The target was a phage antirepressor N-terminal domain-containing protein from Betaproteobacteria.

Target sequence: MKHLTISIEYAGLSLPVIKNERGTELVPLKPVSDSFGLHWPSQFSRMKEDWTARFLGVCIQDIQNAGDQKREMVCIRLDRVAAYLMSLNPIKIRAAGNTTGADFLEARLNEWADALHDYETLGAAVNERHIAGQATLRAANAALKLIRAKAATVSKADRGLIDGLLQNLSRENGIPYQPDLVPSAE

Starting minibinder sequence: SDDEFLERFEKLSEIEQRIIGLLFGLYWMLSDDGDEDDPKEFVKKYFGKKAKKFKEIGRAFLDAIKKAGRKLSPEEAFEIALEVLPEFKSSS

In silico complex, binder last:
Amino acid sequence: MKHLTISIEYAGLSLPVIKNERGTELVPLKPVSDSFGLHWPSQFSRMKEDWTARFLGVCIQDIQNAGDQKREMVCIRLDRVAAYLMSLNPIKIRAAGNTTGADFLEARLNEWADALHDYETLGAAVNERHIAGQATLRAANAALKLIRAKAATVSKADRGLIDGLLQNLSRENGIPYQPDLVPSAE
Amino acid sequence: SDDEFLERFEKLSEIEQRIIGLLFGLYWMLSDDGDEDDPKEFVKKYFGKKAKKFKEIGRAFLDAIKKAGRKLSPEEAFEIALEVLPEFKSSS
């Protein structure tokens, strides 16, 4: 859940996180919608659709304020905010004049495209369940690339250089690595 | 059950869940009839250079939805998304 950074603070948006009675972490959606210039009544209607509610973990919170009057606050699960953001089209948001919102979404999409690229190039050997974030994924990708280069390298000096790079990556990122004890491929 | 959809989604790996999320984004772009979206242009622009396999499954997903010739339910779209997912994991 928290492995995805849900900060949208560079666009002036602050994501309030609230807890319901069951301890579920929720994000009110209207501030997010407003930040992108979306038509809130349309977004509200979309969130009341049964399939959308199931996919995004929509929870409609009735908050009783000082007068007995209840207020609906449409929320989605914190761990589904990324899925909601992926449903937004930056092309249309930019065309409507919200350059800041479009830039933010394009950065997120670029990060997701990088993650997909890494998985496409690393193959099935990377256990996706053990990679918690993009920084960790990029470090794991770099380590696997160096391990493959070491396996193809017979020069003792070059293997030593690769071992040094792997040890630095391991130290910086908490990735376990033991240097080669013999000058042979791994 | 009412939560069968979510249970199947929650059993997917993180990368599979992200791919499904992106495919549902495309599904929503097609379903938002108020604006003429081009989800194929979206896929090409943001994923075409870096995520070739996702570009391929995104196009296959959109083509399968278009072939249906009607508005699909989320459950139907989810089943199509699951059908294209193995192509992402294929290395050939």

All structures were predicted, and binding outcomes were computed from them rather than measured.

The first mutant carried K50L+K52Q. In the starting binder, the initial baseline, K50 touched target A113, formed a salt bridge with D114 and made a backbone hydrogen bond to H117, while binder K52 made one to target E120. Predicted binding deteriorated sharply, and no reliable complex emerged. Losing the salt bridge may have contributed, but the mutations were not separated.

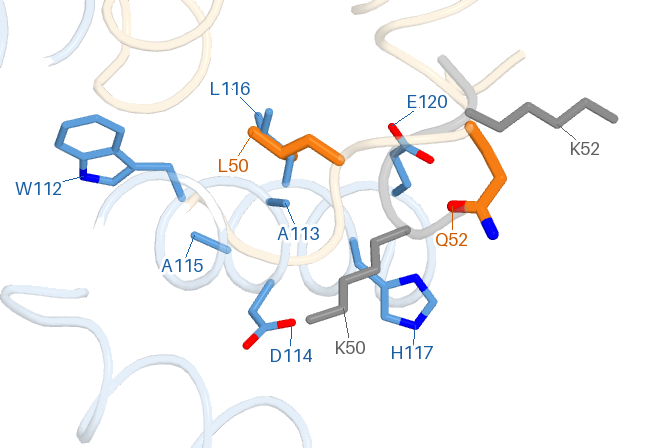
K50L+K52Q laid onto the baseline pose near target A113, D114, H117 and E120, with old side chains gray, new ones orange and target residues blue. In every panel, a dashed line is a polar contact in that particular model; only those that persist from model to model count as bonds in the text.

F47Y+E75G altered a binder ring lying against target L109, A113 and L116, and a glutamate paired with target R54. All told, this mutant was predicted to bind far more weakly. Its placement was uncertain, but a hydroxyl is costly to bury among nonpolar groups, and glycine both removes the charge and tends to destabilize a helix.

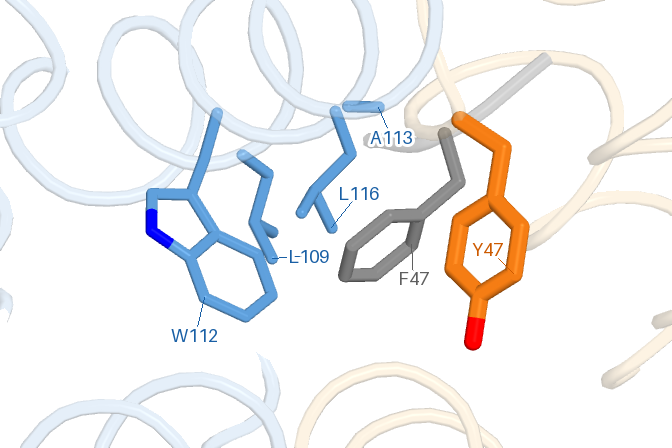
F47Y beside target L109, W112, A113 and L116.

In S13R+Y46R, binder S13 had no consistent partner, whereas Y46 rested on target P90, I91, E106 and L109 and hydrogen-bonded to E106. The prediction classed the mutant as strongly affinity-lowering, with no dependable binding mode. Arginine was probably a poor substitute for a ring on this largely nonpolar patch.

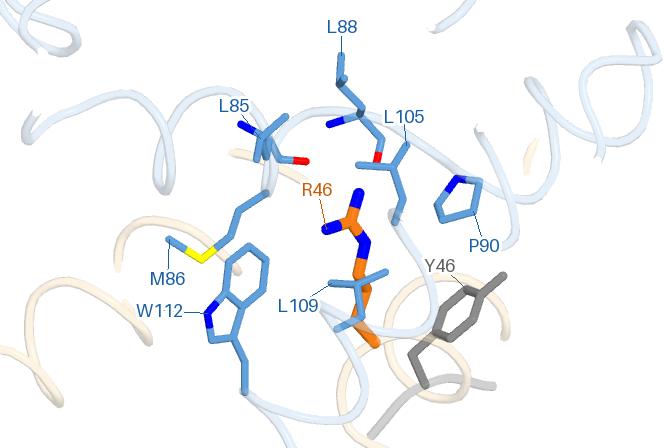
Y46R laid onto the baseline pose near target M86, P90 and L109.

Y46R+E75D combined the same tyrosine replacement with a shortening of the binder acid that paired with target R54. Following these mutations, the target was expected to be bound much less well than by the baseline. The complex was again unresolved, casting suspicion on the shared Y46R, although it was never tested alone.

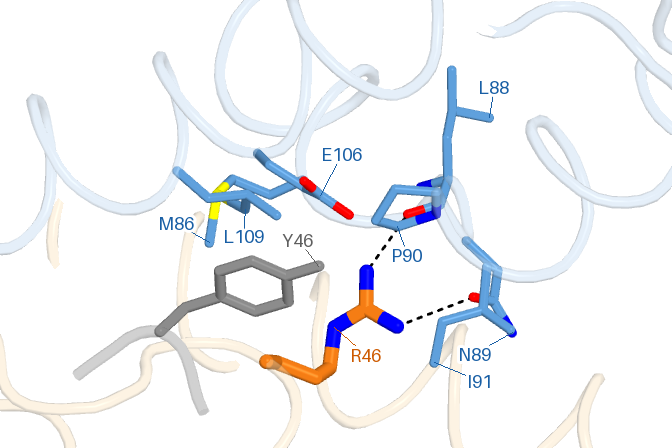
Y46R with target P90, I91, E106 and L109.

I15N+W28V+M29N changed the binder's second helix, where I15 contacted target L116 and Y119, W28 lay among target R46, T52, F55, L56 and S87, and M29 met target N89. The net prediction was much poorer binding. No trustworthy pose was obtained, plausibly because so much hydrophobic surface was removed at once.

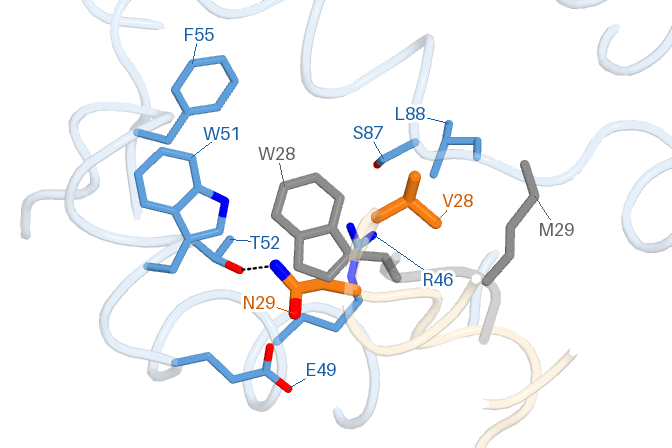
W28V+M29N near target R46, T52, F55 and S87.

I15P+W28L replaced the same isoleucine beside target L116 and Y119 and the same tryptophan near target R46 and S87. Against the baseline, the predicted advantage went to the mutant, which became the new baseline. Binder P15 retained target Y119, and L28 kept target R46, T52 and S87 while adding a backbone hydrogen bond to R46. Binder D32 also gained a salt bridge with that arginine. The smaller leucine may have allowed this pairing, and proline is often tolerated near the start of a helix, but neither mutation could be credited alone.

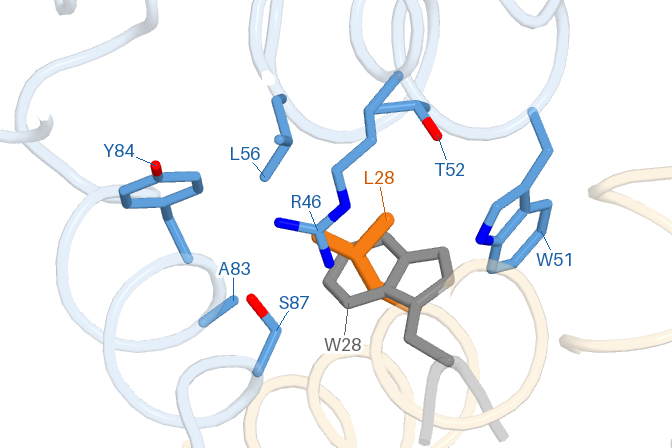
W28L among target R46, T52, L56 and S87.

D38N+Y46W affected a binder loop aspartate paired with target K92 and the tyrosine contacting target P90, E106 and L109. Modelled binding deteriorated. Binder N38 had no stable partner, and W46 touched target E106, L109 and N110 without the P90 contact or the E106 hydrogen bond. Binder E75 also approached the like-charged target D50. The loss of polar pairings at both mutated sites was a likely cause.

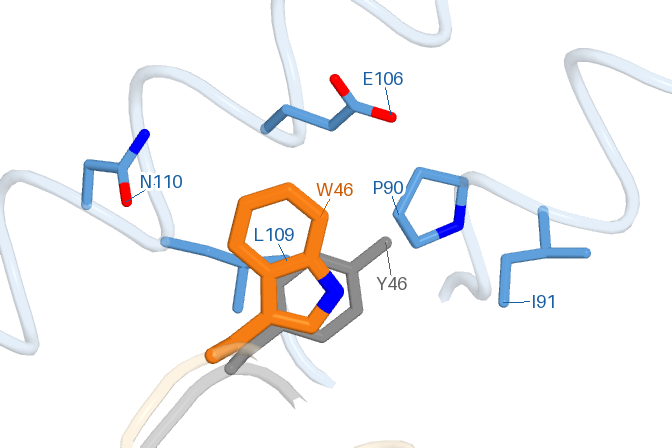
Y46W with target P90, E106, L109 and N110.

D3E+K53R+E75D conserved each charge. Binder D3 had grazed target R54, E75 had formed a salt bridge with it, and K53 had held target E120 through packing and a backbone hydrogen bond. Overall, the mutant was predicted to bind more weakly. Binder R53 and D75 kept their interactions, but the pose shifted. Binder D2 paired with target R54 and R18 reached target W112 and A115, while losses included the salt bridge from binder E10 to target R80. The rearrangement may have mattered more than the local changes.

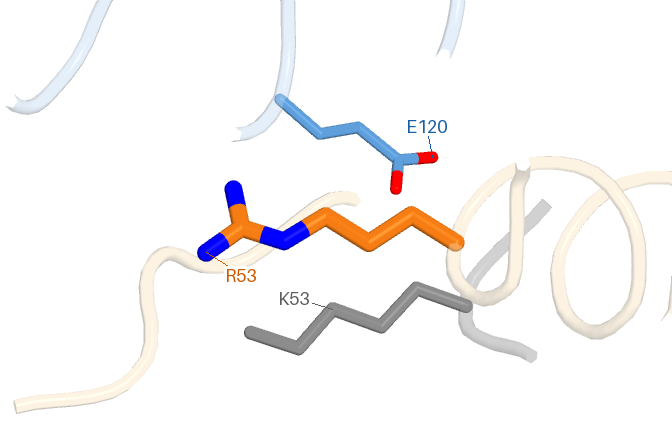
K53R beside target E120.

F24Y+D33E modified a binder ring resting on target W51 and F55 and a loop acid paired with target K92. The mutant was computed to be strongly affinity-lowering and could not be placed with confidence. A hydroxyl may have suited the aromatic patch poorly, although the longer acid could also have contributed.

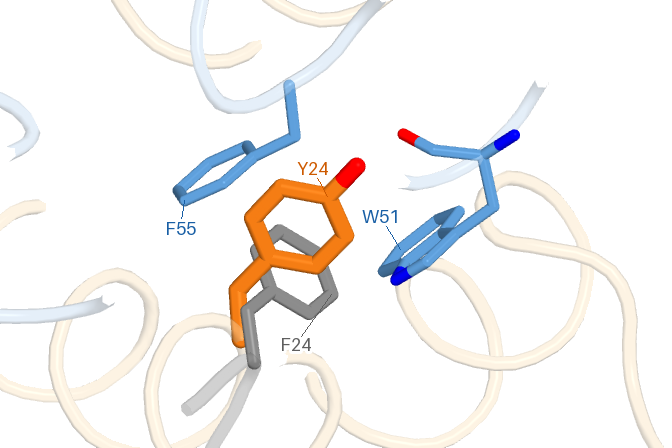
F24Y laid onto the baseline pose beside target W51 and F55.

In D2E+A51P+S91D, binder D2 had made a backbone hydrogen bond to target R54, A51 had touched target L116, and S91 had only skimmed target E120. After these mutations, binding was expected to fall far below the baseline, and no clear pose remained. Proline might have distorted the loop preceding the backbone bonds to target E120, and the new aspartate might have repelled that glutamate.

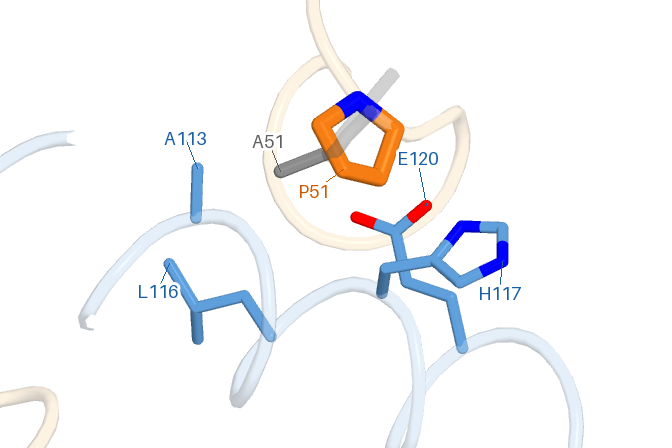
A51P laid onto the baseline pose near target L116, H117 and E120.

L28F+F47Y+E75K involved binder L28, next to target R46, T52 and S87; binder F47, set among target M86, L109, W112, A113 and L116; and binder E75, paired with target R54. The bottom line was much poorer predicted binding, without a credible complex. Possible causes included a misfitting ring, a buried hydroxyl and a positive charge facing arginine.

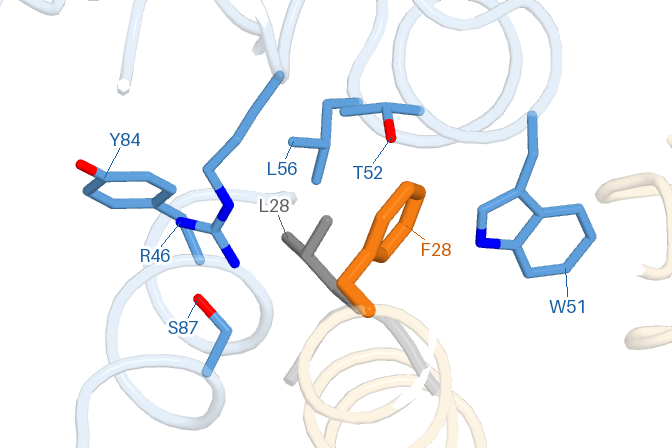
L28F laid onto the baseline pose near target R46, T52 and S87.

L28F+K53H+F54L changed that leucine together with binder K53 and F54, both backbone-bonded to target E120. The F54 ring also contacted target M86 and L116. The computed comparison heavily favored the baseline, and the mutant's position was undetermined. L28F was again a suspect, but bulk alone was an inadequate explanation, since the starting design had accommodated tryptophan there.

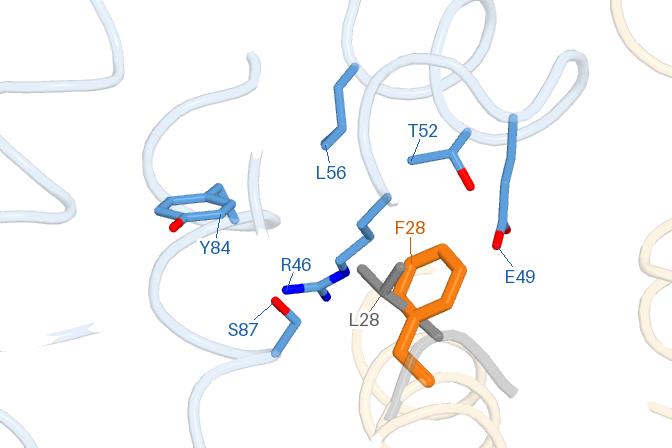
L28F with target R46, T52, L56 and S87.

Y46L+K53Y replaced the binder tyrosine on target P90, E106 and L109 and the lysine against target E120. Predicted binding deteriorated severely, leaving no well-defined complex. Leucine, like the other replacements at binder position 46, lacked tyrosine's combination of ring and hydroxyl, which may have mattered, though each had come with another mutation.

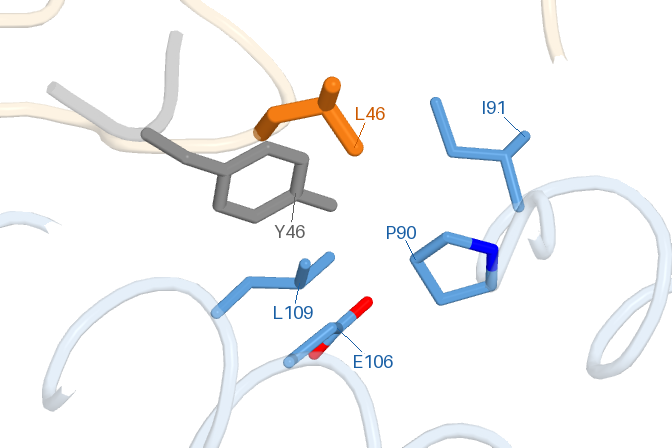
Y46L beside target P90, I91, E106 and L109.

D2A+G21Q changed binder D2, backbone-bonded to target R54, and G21, which made only marginal contact with target F55 and A83. All told, this mutant was predicted to bind more strongly, and it became the baseline. Binder Q21 lay against target F55, R80 and A83 and hydrogen-bonded to the D79 backbone, while binder A2 touched target W51 and R54. The pose shifted, bringing binder E75 and F78 onto target W51 and moving binder Y27 off it. Glutamine probably filled unused space, although its effect was not separated from that of D2A.

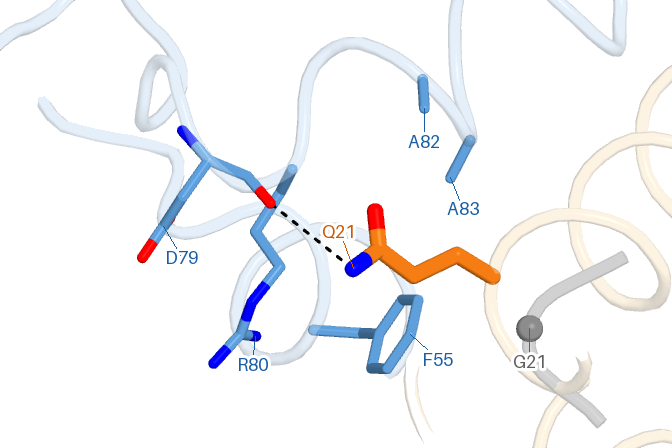
G21Q among target F55, D79, R80 and A83.

In L6R+K52L, binder L6 had rested on target F55, and K52 had lightly touched target E120. The prediction marked the mutant as affinity-lowering. Binder L52 made a backbone hydrogen bond to target E120, but R6 sat near target R77, and binder Q21 lost its contacts with target D79 and R80. Exchanging hydrophobic packing for charge repulsion was a plausible cause.

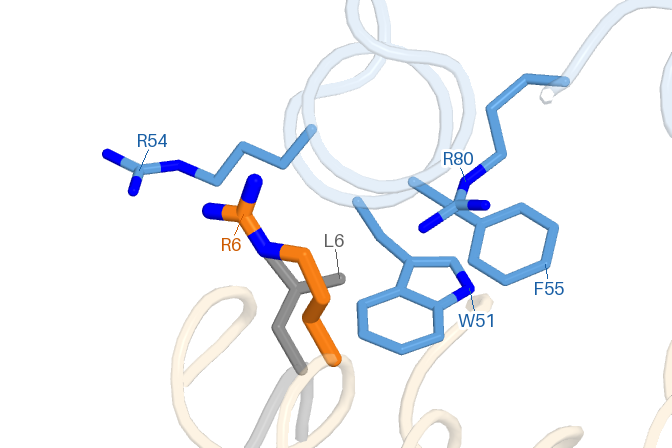
L6R near target W51, R54, F55 and R80.

E14P+R18L+E75Q removed three binder charges: E14 at the edge of target K145, R18 against target A82, and E75 against target W51. Following these mutations, the target was expected to be bound better, and the mutant was carried forward as the baseline. Binder L18 settled on target W112 and L116, P14 brushed target I131, and Q75 stayed on target W51. Binder Q21 added contact with target A82 and a hydrogen bond to the A83 backbone, although binder F54 lost target M86. Leucine's fit to a hydrophobic surface offered the simplest explanation, but it was not isolated.

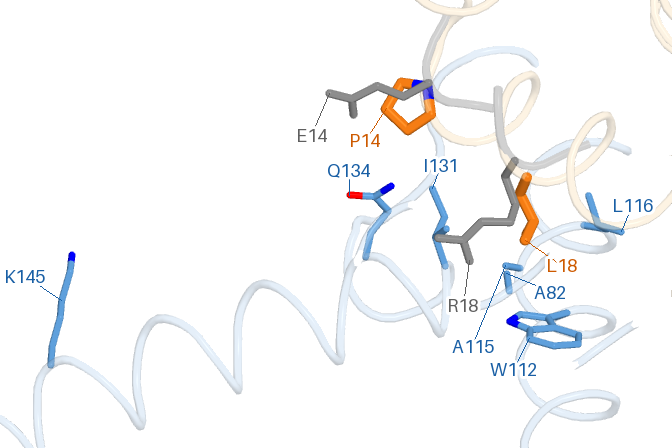
R18L+E14P with target A82, W112, L116, I131 and K145.

Q21E+F24Y+L28W altered the binder glutamine bonded to the backbone of target D79 and A83, the phenylalanine on target W51, T52 and F55, and the leucine beside target R46 and S87. The net result was poorer predicted binding. Binder E21 formed a salt bridge with target R80 but lost the backbone bonds, and binder E10 lost its own bridge to that arginine. Binder Y24 hydrogen-bonded to target T52 but left W51, while binder W28 touched target R46 and T52. Glutamate lacks glutamine's hydrogen-bond donor, and the new salt bridge may merely have displaced an existing one.

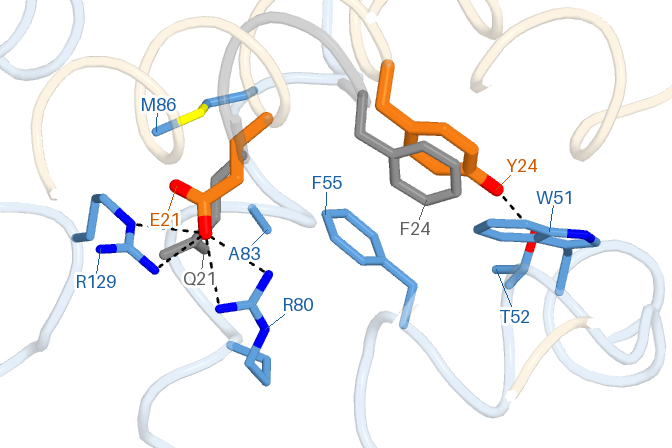
Q21E+F24Y near target W51, T52, F55, R80 and A83.

E10S+E16I+D35E changed binder E10 and D35, paired with target R80 and K92 respectively, and binder E16, which scarcely reached target Y119. Against the baseline, predicted binding was about a tie, and the baseline was retained. Both salt bridges disappeared, while binder I16 packed against target Y119 and binder E87 hydrogen-bonded to it. Binder F88 lost target Y119 and E120. Either the gains offset the losses, or those salt bridges contributed little.

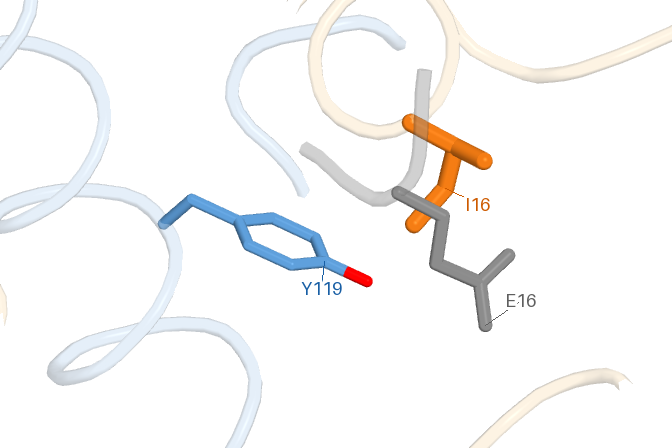
E16I beside target Y119.

The best design was therefore the baseline established by E14P+R18L+E75Q, which also carried I15P+W28L and D2A+G21Q. It was predicted to bind far better than the starting design, with a confidently modelled interface.

Final sequence: SADEFLERFEKLSPPEQLIIQLLFGLYLMLSDDGDEDDPKEFVKKYFGKKAKKFKEIGRAFLDAIKKAGRKLSPQEAFEIALEVLPEFKSSS

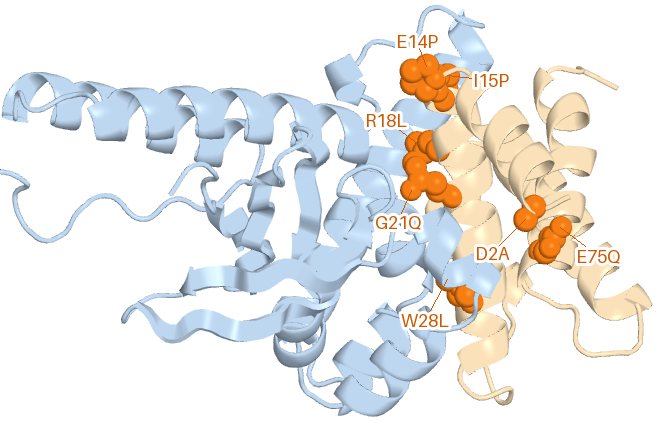
The whole final complex, with the target pale blue, the binder pale orange and side chains that differ from the start as orange spheres.

Taken together, the predictions favored nonpolar coverage of two target surfaces. Binder L6, F24 and F78 covered target W51 and F55, while binder L18, I19, L22, F42, F47 and F54 covered the surface formed by target M86, L109, W112 and L116, with binder P15 on nearby Y119. The preferred polar anchors were a glutamine at binder position 21 bonding to the target backbone, a tyrosine at 46 reaching target E106, a lysine at 50 pairing with target D114, and backbone hydrogen bonds from binder positions 52 to 54 to target E120. Leucine was favored at binder position 28, alongside the salt bridge from binder D32 to target R46, whereas the salt bridges of binder E10 and D35 appeared replaceable.

Because mutations always came in groups, the features to avoid remained inferences. The predictions disfavored mutants that added hydroxyls to binder F24 or F47, replaced Y46 or K50, exchanged L28 for an aromatic residue, made Q21 acidic, put proline at position 51, or placed a positive charge at position 6, near target R77.